# Side-chain swaps in a minibinder against Peroxiredoxin-5

A leucine on a surface loop of Peroxiredoxin-5 from Ditrysia sat at the centre of this site, with an aspartate and an arginine close by. An 82-residue helical minibinder was modelled against it and varied one candidate at a time, each built on the current lead. All structures and binding outcomes here were computed predictions, and none was measured.

Target sequence: MLPTRKLILRRTGSLIKQEVIDRGAANVFTRIIRVGETLPDCVLYEDYPTNSIKLPDFLLARNVVIFAVPGAFAPGCSRTHLPGYLSVANRMKSDGVHEIICVSVNDPYVMAAWSEKYHTKGKVRMLADPSGDFVRAIGLGMNIPTLGGYRAKRFSMFTTNSVVKELNIEPDGTGLSCSLASALEYHKYFSKKERPEDDNPNKV

Starting binder: QLVFVSYEQLRKIIQALMNGKEAAKPYRKTLKQIAKAMKKKDRKEFRSLIRYFRKHGYLSEKQYERLREAYLRLRARQEAAQ

Predicted structure:
Amino acid sequence: MLPTRKLILRRTGSLIKQEVIDRGAANVFTRIIRVGETLPDCVLYEDYPTNSIKLPDFLLARNVVIFAVPGAFAPGCSRTHLPGYLSVANRMKSDGVHEIICVSVNDPYVMAAWSEKYHTKGKVRMLADPSGDFVRAIGLGMNIPTLGGYRAKRFSMFTTNSVVKELNIEPDGTGLSCSLASALEYHKYFSKKERPEDDNPNKV
Amino acid sequence: QLVFVSYEQLRKIIQALMNGKEAAKPYRKTLKQIAKAMKKKDRKEFRSLIRYFRKHGYLSEKQYERLREAYLRLRARQEAAQ
Repeated sequence: MLPTRKLILRRTGSLIKQEVIDRGAANVFTRIIRVGETLPDCVLYEDYPTNSIKLPDFLLARNVVIFAVPGAFAPGCSRTHLPGYLSVANRMKSDGVHEIICVSVNDPYVMAAWSEKYHTKGKVRMLADPSGDFVRAIGLGMNIPTLGGYRAKRFSMFTTNSVVKELNIEPDGTGLSCSLASALEYHKYFSKKERPEDDNPNKV
Repeated sequence: QLVFVSYEQLRKIIQALMNGKEAAKPYRKTLKQIAKAMKKKDRKEFRSLIRYFRKHGYLSEKQYERLREAYLRLRARQEAAQ
């Protein structure tokens, strides 16, 4: 790669910076996304590879709950994490959440099969990040060789209008604690102002 | 030429609307330009929603969905024209 650049140039006590930089071009990606930042311009897929979901369009002007799992069908994901969100999905939507999405680094066919098995339609949308581009762009991926390589860390997130309002990342990337539905405090992000009746109060 | 409105501009404008009248005030002219770039049906809806916002200082959840839909149709036209 950049064989010499500044290698020889900064030779004092510092270190292996050159080697880290050269190898880190692929290893030093984006830092972990922070509360207050906007989610990246990424594409996820639902049901079929041709059914793309452009995140900017999907998130615009909406309240969205996002949780991610290391893999579809995995025991913790299927026994605890996903069912927790399914059990409260209707309540969250009644409270003002527009969409609840589960993201996994899987292909959309696997996510669709998982969705069918757990009857998620109407409650949780199961979105694939097959390339891992989304989780990589937000700094929340991890390598899990026994699951086929690069996977999402387990996390939960609440967003409004593409802006991250709450982010809960499992400390080890796979645990079942702060990212569970019961731990998400999305209520504190809704307006305390009285909303008009369900519909447009003025019509037209 | 079409008036191109980037995703980031629209997100910022929507955030300003969500933050209230004062935050939205700087975008009044831009909102008029966005409306003019829409097809007639969407332009009428968009202007009605902005008029409501200017009077009341907020939009309901369903009003934001309608605003969002009009905006997304505009973006689709702009992307097809590129």

In the starting model, Tyr7, Arg11, Ile14 and Met18 of binder helix 1 covered the target loops around Leu60 and Asn161. Binder helix 4 ran alongside, where Glu65, Arg75 and Glu79 formed salt bridges with target Arg62, Asp57 and Lys54, respectively.

## 1. Lys62Gly

Given Lys62Gly, the binder was predicted to bind the target about as well as before. Binder Lys62, early in helix 4, had rested against target Asp199, whereas glycine made no lasting contact. That touch on the target's tail appeared to be worth little, and the starting design remained the current lead.

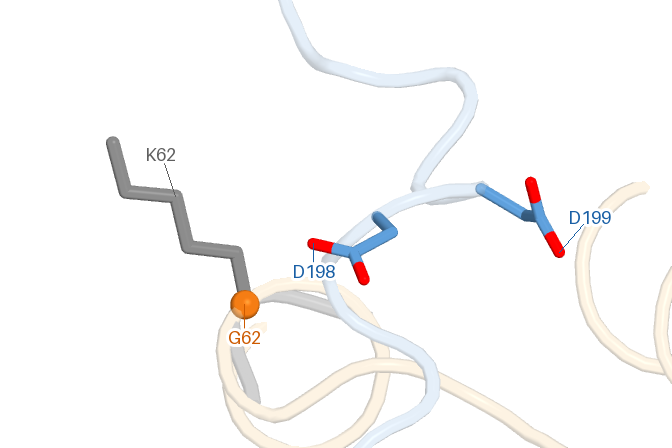
Lys62Gly is shown with the old side chain in gray, the new residue in orange, and target Asp198 and Asp199 in blue. Each close-up shows one of several predicted models, with close polar atoms joined by dashes; the text counts only contacts that most of the models share.

## 2. Tyr7Gly/Ile14Gln

The computed outcome of Tyr7Gly/Ile14Gln was a greatly destabilized complex. On binder helix 1, Tyr7 had lain against target Pro56 and Leu60 and hydrogen-bonded to Ser162, while Ile14 had covered target Leu60, Ala61 and Asn161. The variant could not be placed reliably. Removing a ring and adding a polar amide probably stripped the cover from this nonpolar patch, though the two effects could not be separated.

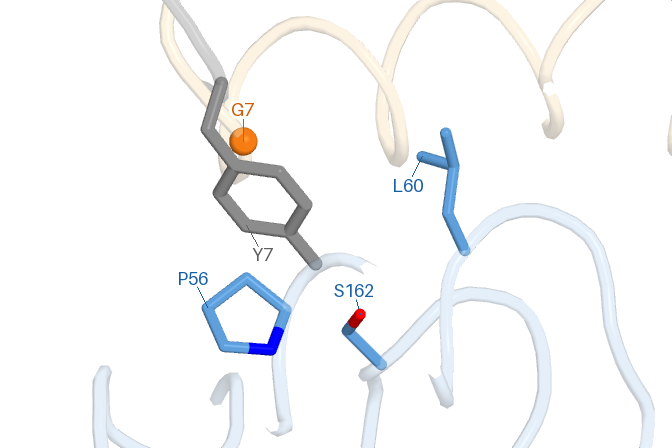
Tyr7Gly is overlaid on the earlier pose, beside target Pro56, Leu60 and Ser162.

## 3. Arg11Pro/Arg75Pro

Once Arg11Pro/Arg75Pro was introduced, the design became a far weaker binder in the model. Binder Arg11 had touched target Thr38, Asn161 and Ser162, with a backbone hydrogen bond to Asn161, and binder Arg75 had paired with target Asp57. No dependable pose emerged. Proline lacks the amide hydrogen needed within a helix, so the swaps may have distorted helices 1 and 4 as well as removing contacts.

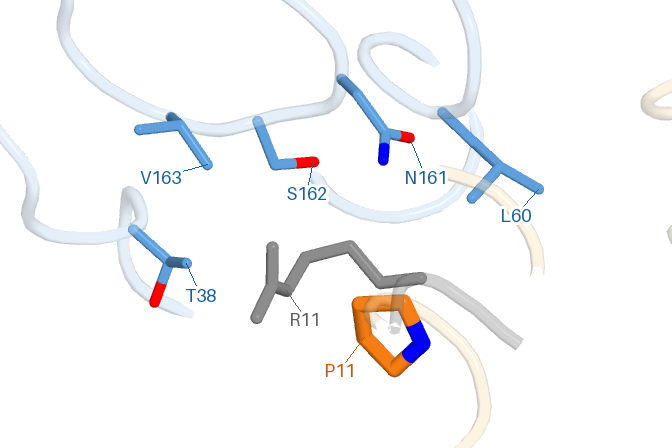
Arg11Pro is overlaid on the earlier pose, near target Thr38, Asn161 and Ser162.

## 4. Arg66Asp/Glu79Gln

The Arg66Asp/Glu79Gln change badly hurt predicted binding. On binder helix 4, Arg66 had made no persistent target contact, while Glu79 had formed a salt bridge with target Lys54. The variant's position on the target was uncertain. Glutamine would give up that charge pair and aspartate is a poor helix former, so either swap could have contributed.

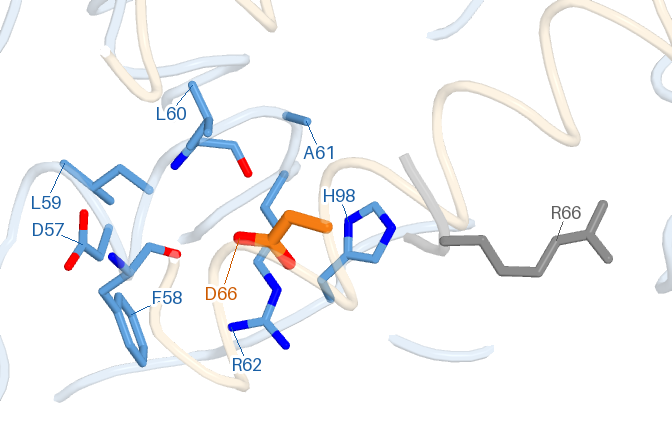
Arg66Asp is overlaid on the earlier pose, with target Asp57 through Arg62 and His98.

## 5. Tyr52Leu/Gln63Val

The Tyr52Leu/Gln63Val variant's predicted affinity decreased. Binder Tyr52, on helix 3, had no regular target partner in the current lead, and Gln63, on helix 4, only grazed target Pro201. The variant had no trustworthy pose, and these sparse contacts did not explain the loss.

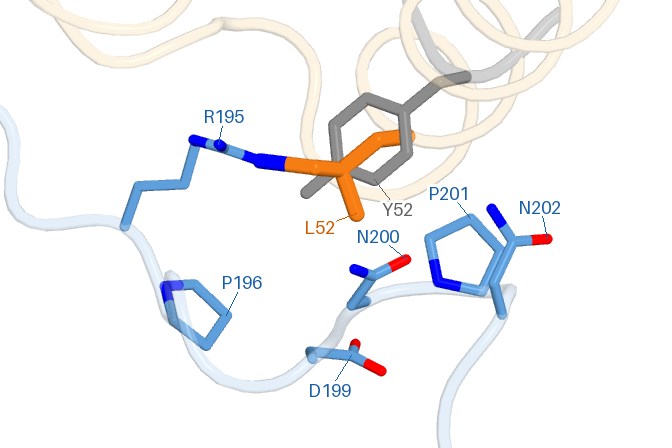
Tyr52Leu is shown with target Arg195, Pro196 and Asp199 through Asn202.

## 6. Arg66Phe

With Arg66Phe, the binder was expected to bind the target worse. Neither side chain at this helix 4 position held on to the target, but the pose shifted. Binder Glu61, Tyr64 and Tyr71 gained contacts with target His98, Ala61 and Asp57, respectively, while binder Tyr7 lost its hold on target Pro56, Leu60 and Ser162. Both candidates lacking Arg66 fared poorly, suggesting that it supported the interface indirectly.

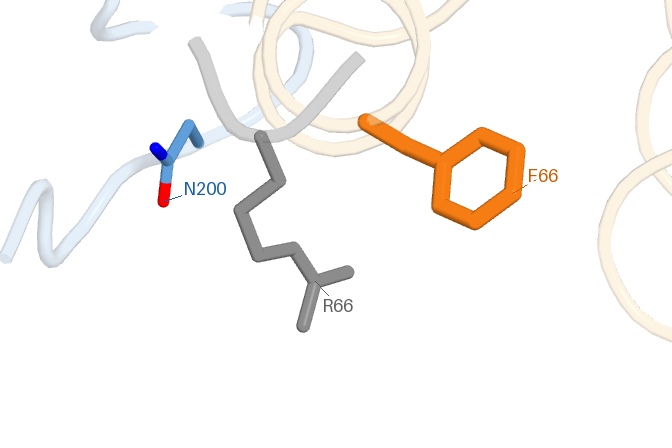
Arg66Phe is shown with target Asn200.

## 7. Ser48Leu

Ser48Leu left the modelled stability of the complex essentially unchanged. Binder Ser48, on helix 3, had brushed target Val204, and leucine found no lasting partner. Binder Arg11 also slipped off target Thr38 at no evident cost. The extra nonpolar surface presumably had nothing to bury against, and the swap was not kept.

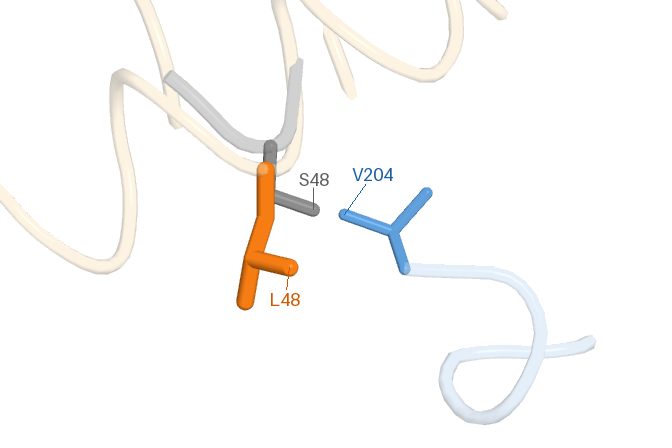
Ser48Leu is shown with target Val204.

## 8. Arg11Glu

Arg11Glu made the design a much weaker predicted binder. The helix 1 arginine had lain along target Thr38, Asn161 and Ser162, whereas the glutamate variant could not be positioned with confidence. A shorter, negatively charged side chain probably suited this loop and its backbone carbonyls poorly. Unlike the earlier proline pair, this candidate isolated the sensitivity of binder position 11.

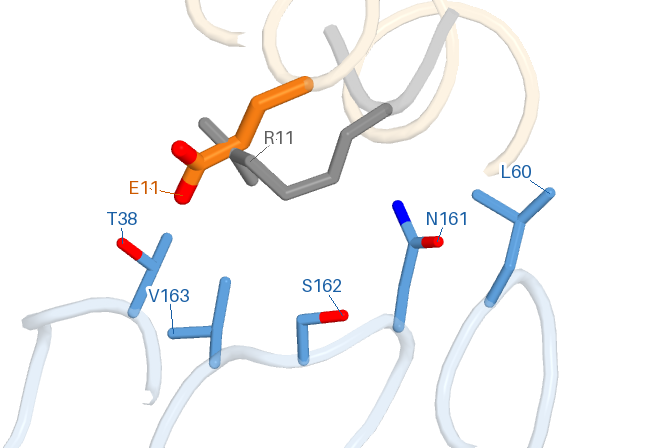
Arg11Glu is overlaid on the earlier pose, near target Thr38, Asn161 and Ser162.

## 9. Ile14Val

The Ile14Val change helped predicted binding. On binder helix 1, isoleucine had touched target Leu60, Ala61 and Asn161, and valine kept only Ala61 and Asn161. Valine is similarly branched and nonpolar but one carbon smaller, so it may have fitted more comfortably against the target loops. This candidate became the current lead.

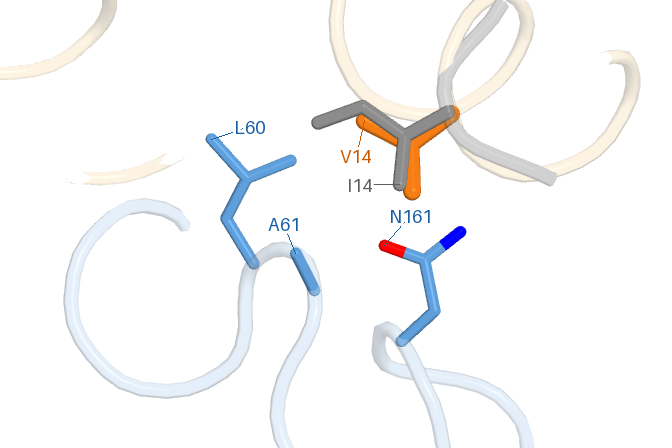
Ile14Val is shown with target Leu60, Ala61 and Asn161.

## 10. Glu61Pro

The Glu61Pro variant's computed affinity increased greatly. Binder Glu61 had leaned on target His98, while proline settled against target Gly96 and hydrogen-bonded to His98 through its own backbone. The pose shifted, parting binder Arg11 from target Ser162 and breaking the salt bridge between binder Glu79 and target Lys54.

Position 61 began binder helix 4. At the start of a helix, proline needs no amide hydrogen and its ring can hold the backbone in shape, which plausibly added to the benefit of a close fit against the target's glycine. The swap joined Val14 in the current lead.

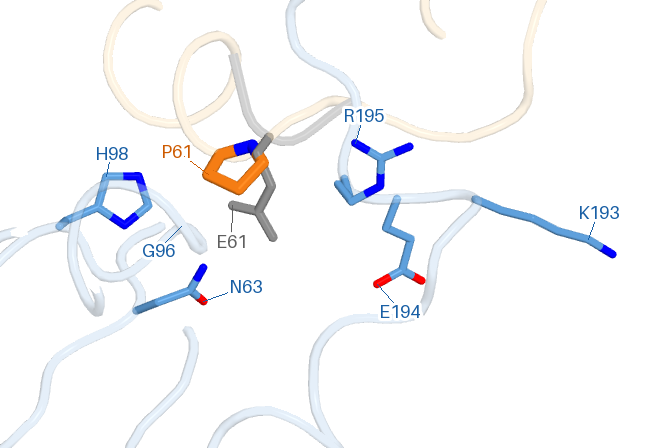
Glu61Pro is shown with target residues including Asn63, Gly96 and His98.

## 11. Glu65Gly/Arg68Thr

A binder given Glu65Gly/Arg68Thr was predicted to bind far worse. On helix 4, Glu65 had paired with target Arg62 and touched His98, while binder Arg68 had hydrogen-bonded to the target backbone at Asp57 and Leu60. Glycine held no contact, and threonine merely rested on target Leu60 and Ala61.

In the shifted pose, binder Glu79 regained target Lys54, but binder Pro61 left target Gly96. Losing the central polar contacts probably outweighed the recovered salt bridge at the edge.

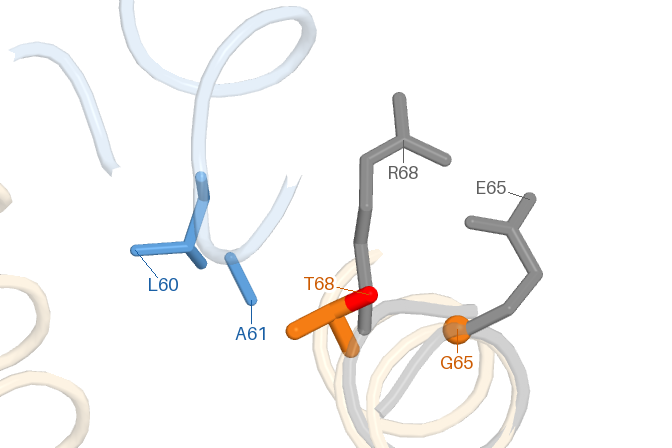
Glu65Gly/Arg68Thr is shown with target Leu60 and Ala61, the old binder overlaid on the new pose.

## 12. Tyr7Ile/Tyr64Lys

The predicted outcome of Tyr7Ile/Tyr64Lys was a far less stable complex. Binder Tyr7 had engaged target Pro56, Leu60 and Ser162, and Tyr64, on helix 4, had covered target Ala61. The binder adopted a different pose, in which Ile7 made a backbone-to-backbone hydrogen bond with target Arg5 and Lys64 only skimmed target Ala61 and Glu194. Either the lost ring at position 7 or the new charge at position 64 could have unseated it.

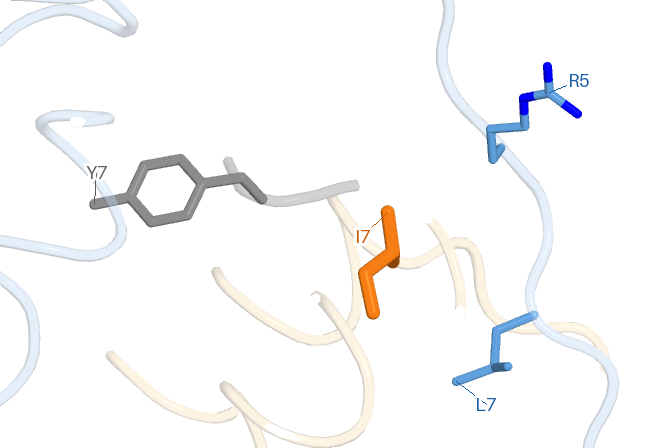
Tyr7Ile is shown with target Arg5 and Leu7, the old binder overlaid on the new pose.

## 13. Arg68Ile

Once Arg68Ile was introduced, the design became a far weaker binder in the prediction. Binder Arg68 had reached from helix 4 to the backbone of target Asp57 and Leu60, despite lying against the like-charged target Arg62. Isoleucine touched target Leu60 and Ala61, but its side chain could donate no hydrogen bonds. As the pose shifted, binder Gln15 lost a hydrogen bond to target Asn161, and binder Glu65 lost its salt bridge. Arginine's bonds were apparently worth more than any relief from charge repulsion.

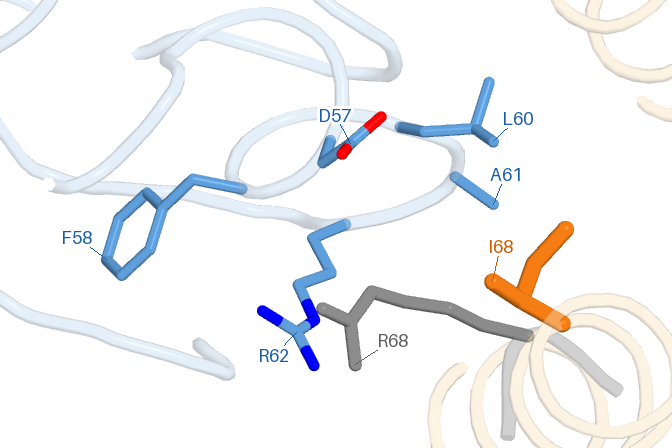
Arg68Ile is shown with target Asp57, Phe58, Leu60, Ala61 and Arg62.

## 14. Arg68Val

The Arg68Val change severely hurt modelled binding. Valine touched only target Leu60, giving up arginine's bonds to the target backbone, and binder Pro61 moved off target Gly96 as the pose shifted. Threonine, isoleucine and valine are all short, beta-branched and less helix-friendly than arginine, so lost reach and a less stable helix could both have mattered at this position.

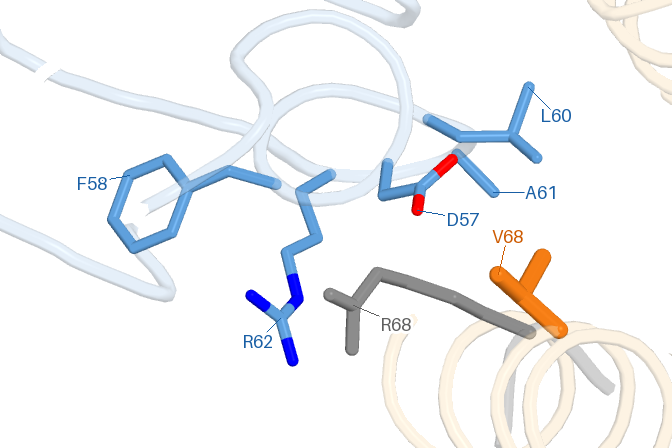
Arg68Val is shown with target Asp57, Phe58, Leu60, Ala61 and Arg62.

## 15. Tyr52Met/Glu65Gln

The Tyr52Met/Glu65Gln variant's expected affinity fell sharply. In the current lead, binder Tyr52 hydrogen-bonded to the backbone of target Asp199, but methionine had no stable contact. Binder Gln65 stayed against target His98 and hydrogen-bonded to it and to the Ala61 backbone, while the salt bridge to target Arg62 disappeared. The pose shifted, and binder Tyr64 left target Ala61. Neutral hydrogen bonds may have been a poor substitute for the charge pair, although the Tyr52 swap could also have been responsible.

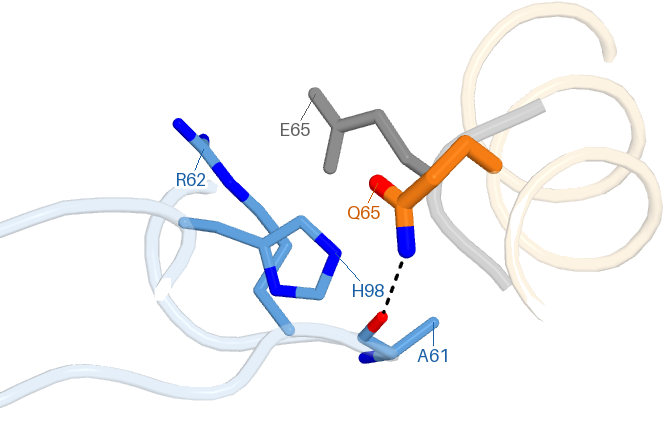
Glu65Gln is shown with target Ala61, Arg62 and His98.

## 16. Leu10Phe/Tyr64Phe

Given Leu10Phe/Tyr64Phe, the binder was predicted to bind the target better. Phe10 on helix 1 met target Leu60, as leucine had, and Phe64 on helix 4 kept tyrosine's contact with target Ala61. The pose shifted, and binder Arg11 gained a hydrogen bond to the backbone of target Asn161. A broader side chain at position 10 and a less polar one at position 64 may have enclosed the nonpolar patch better, but neither was tested alone. Both entered the current lead.

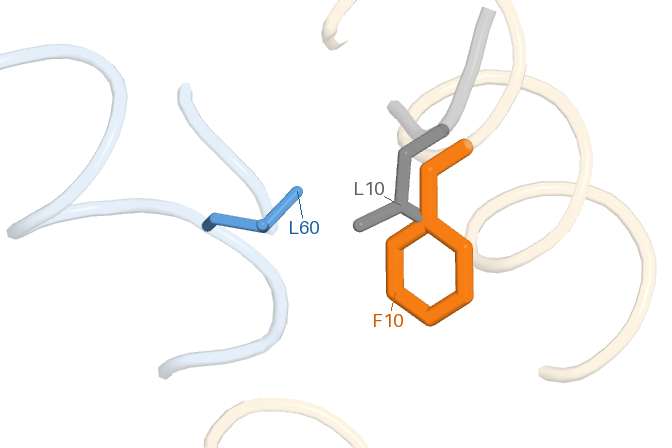
Leu10Phe is shown with target Leu60.

## 17. Ala37Ser/Phe64Met

Ala37Ser/Phe64Met left the computed stability of the complex about the same. Binder position 37, on helix 2, had no sustained target contact with either residue. Met64 lay on target Ala61 as phenylalanine had, while binder Arg68 lost its packing against target Leu60. This suggested that nonpolar bulk could serve at position 64 without a ring. Neither swap was carried forward.

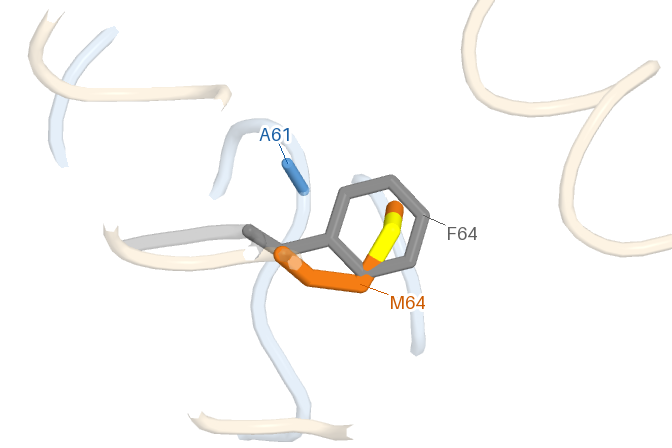
Phe64Met is shown with target Ala61.

## 18. Pro61Asp

With Pro61Asp in place, the design became a much weaker predicted binder. Aspartate kept the backbone hydrogen bond to target His98, leaned on that residue and added a hydrogen bond to target Asn63. However, proline's contact with target Gly96 was gone, as was the salt bridge from binder Arg75 to target Asp57. Both acidic residues tried here trailed proline, suggesting that rigidity and fit mattered more than added polar contacts.

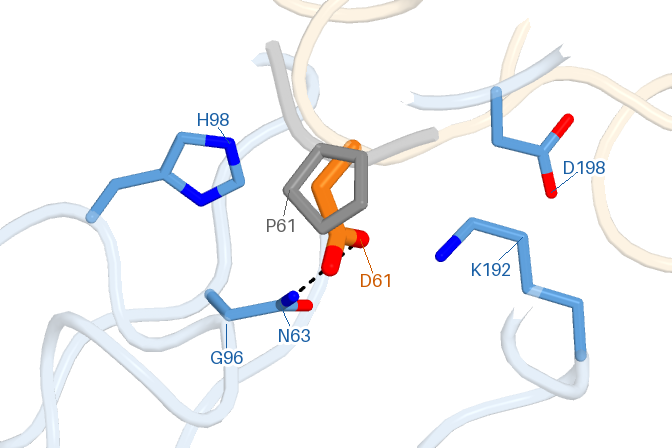
Pro61Asp is shown with target residues including Asn63, Gly96 and His98.

## The final design and what the target wanted

The best design was candidate 16, which carried Leu10Phe/Ile14Val/Glu61Pro/Tyr64Phe. It was predicted to bind far better than the start, with a confidently modelled interface.

Final binder: QLVFVSYEQFRKIVQALMNGKEAAKPYRKTLKQIAKAMKKKDRKEFRSLIRYFRKHGYLSPKQFERLREAYLRLRARQEAAQ

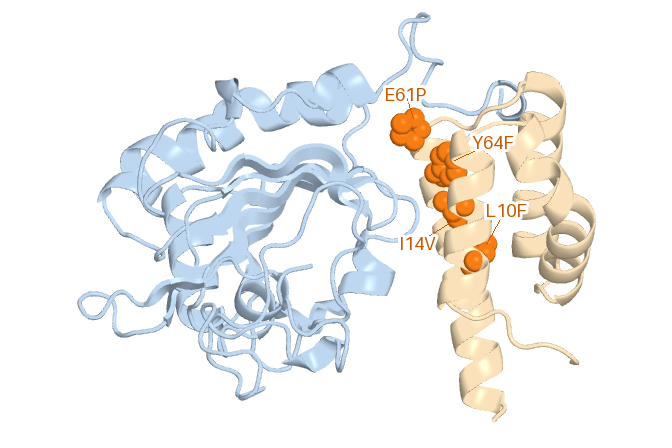
The whole final complex is shown with the target in pale blue, the binder in pale orange, and side chains that differ from the start as orange spheres.

The predictions favored nonpolar cover over target Leu60 and Ala61. On the binder, this meant Tyr7, a compact valine at position 14, and Phe10 together with a bulky nonpolar residue at position 64. Binder Met18 and Tyr71 also lined the patch but were never varied.

Around that core, they favored proline at binder position 61 to start helix 4, and arginines at positions 11 and 68 to reach the target backbone. Binder Glu65 and Arg75 supplied complementary charges for target Arg62 and Asp57, although neither was swapped alone. Binder positions 37, 48 and 62 tolerated the swaps tried.

The predictions disfavored acidic residues at binder positions 11 and 61, short branched residues at 68, and replacement of Arg66. With less certainty, because the swaps came in pairs, they also argued against prolines within the contact helices, removal of Tyr7 or Tyr52, a neutral residue at 65, and glutamine or lysine facing the target's nonpolar patch.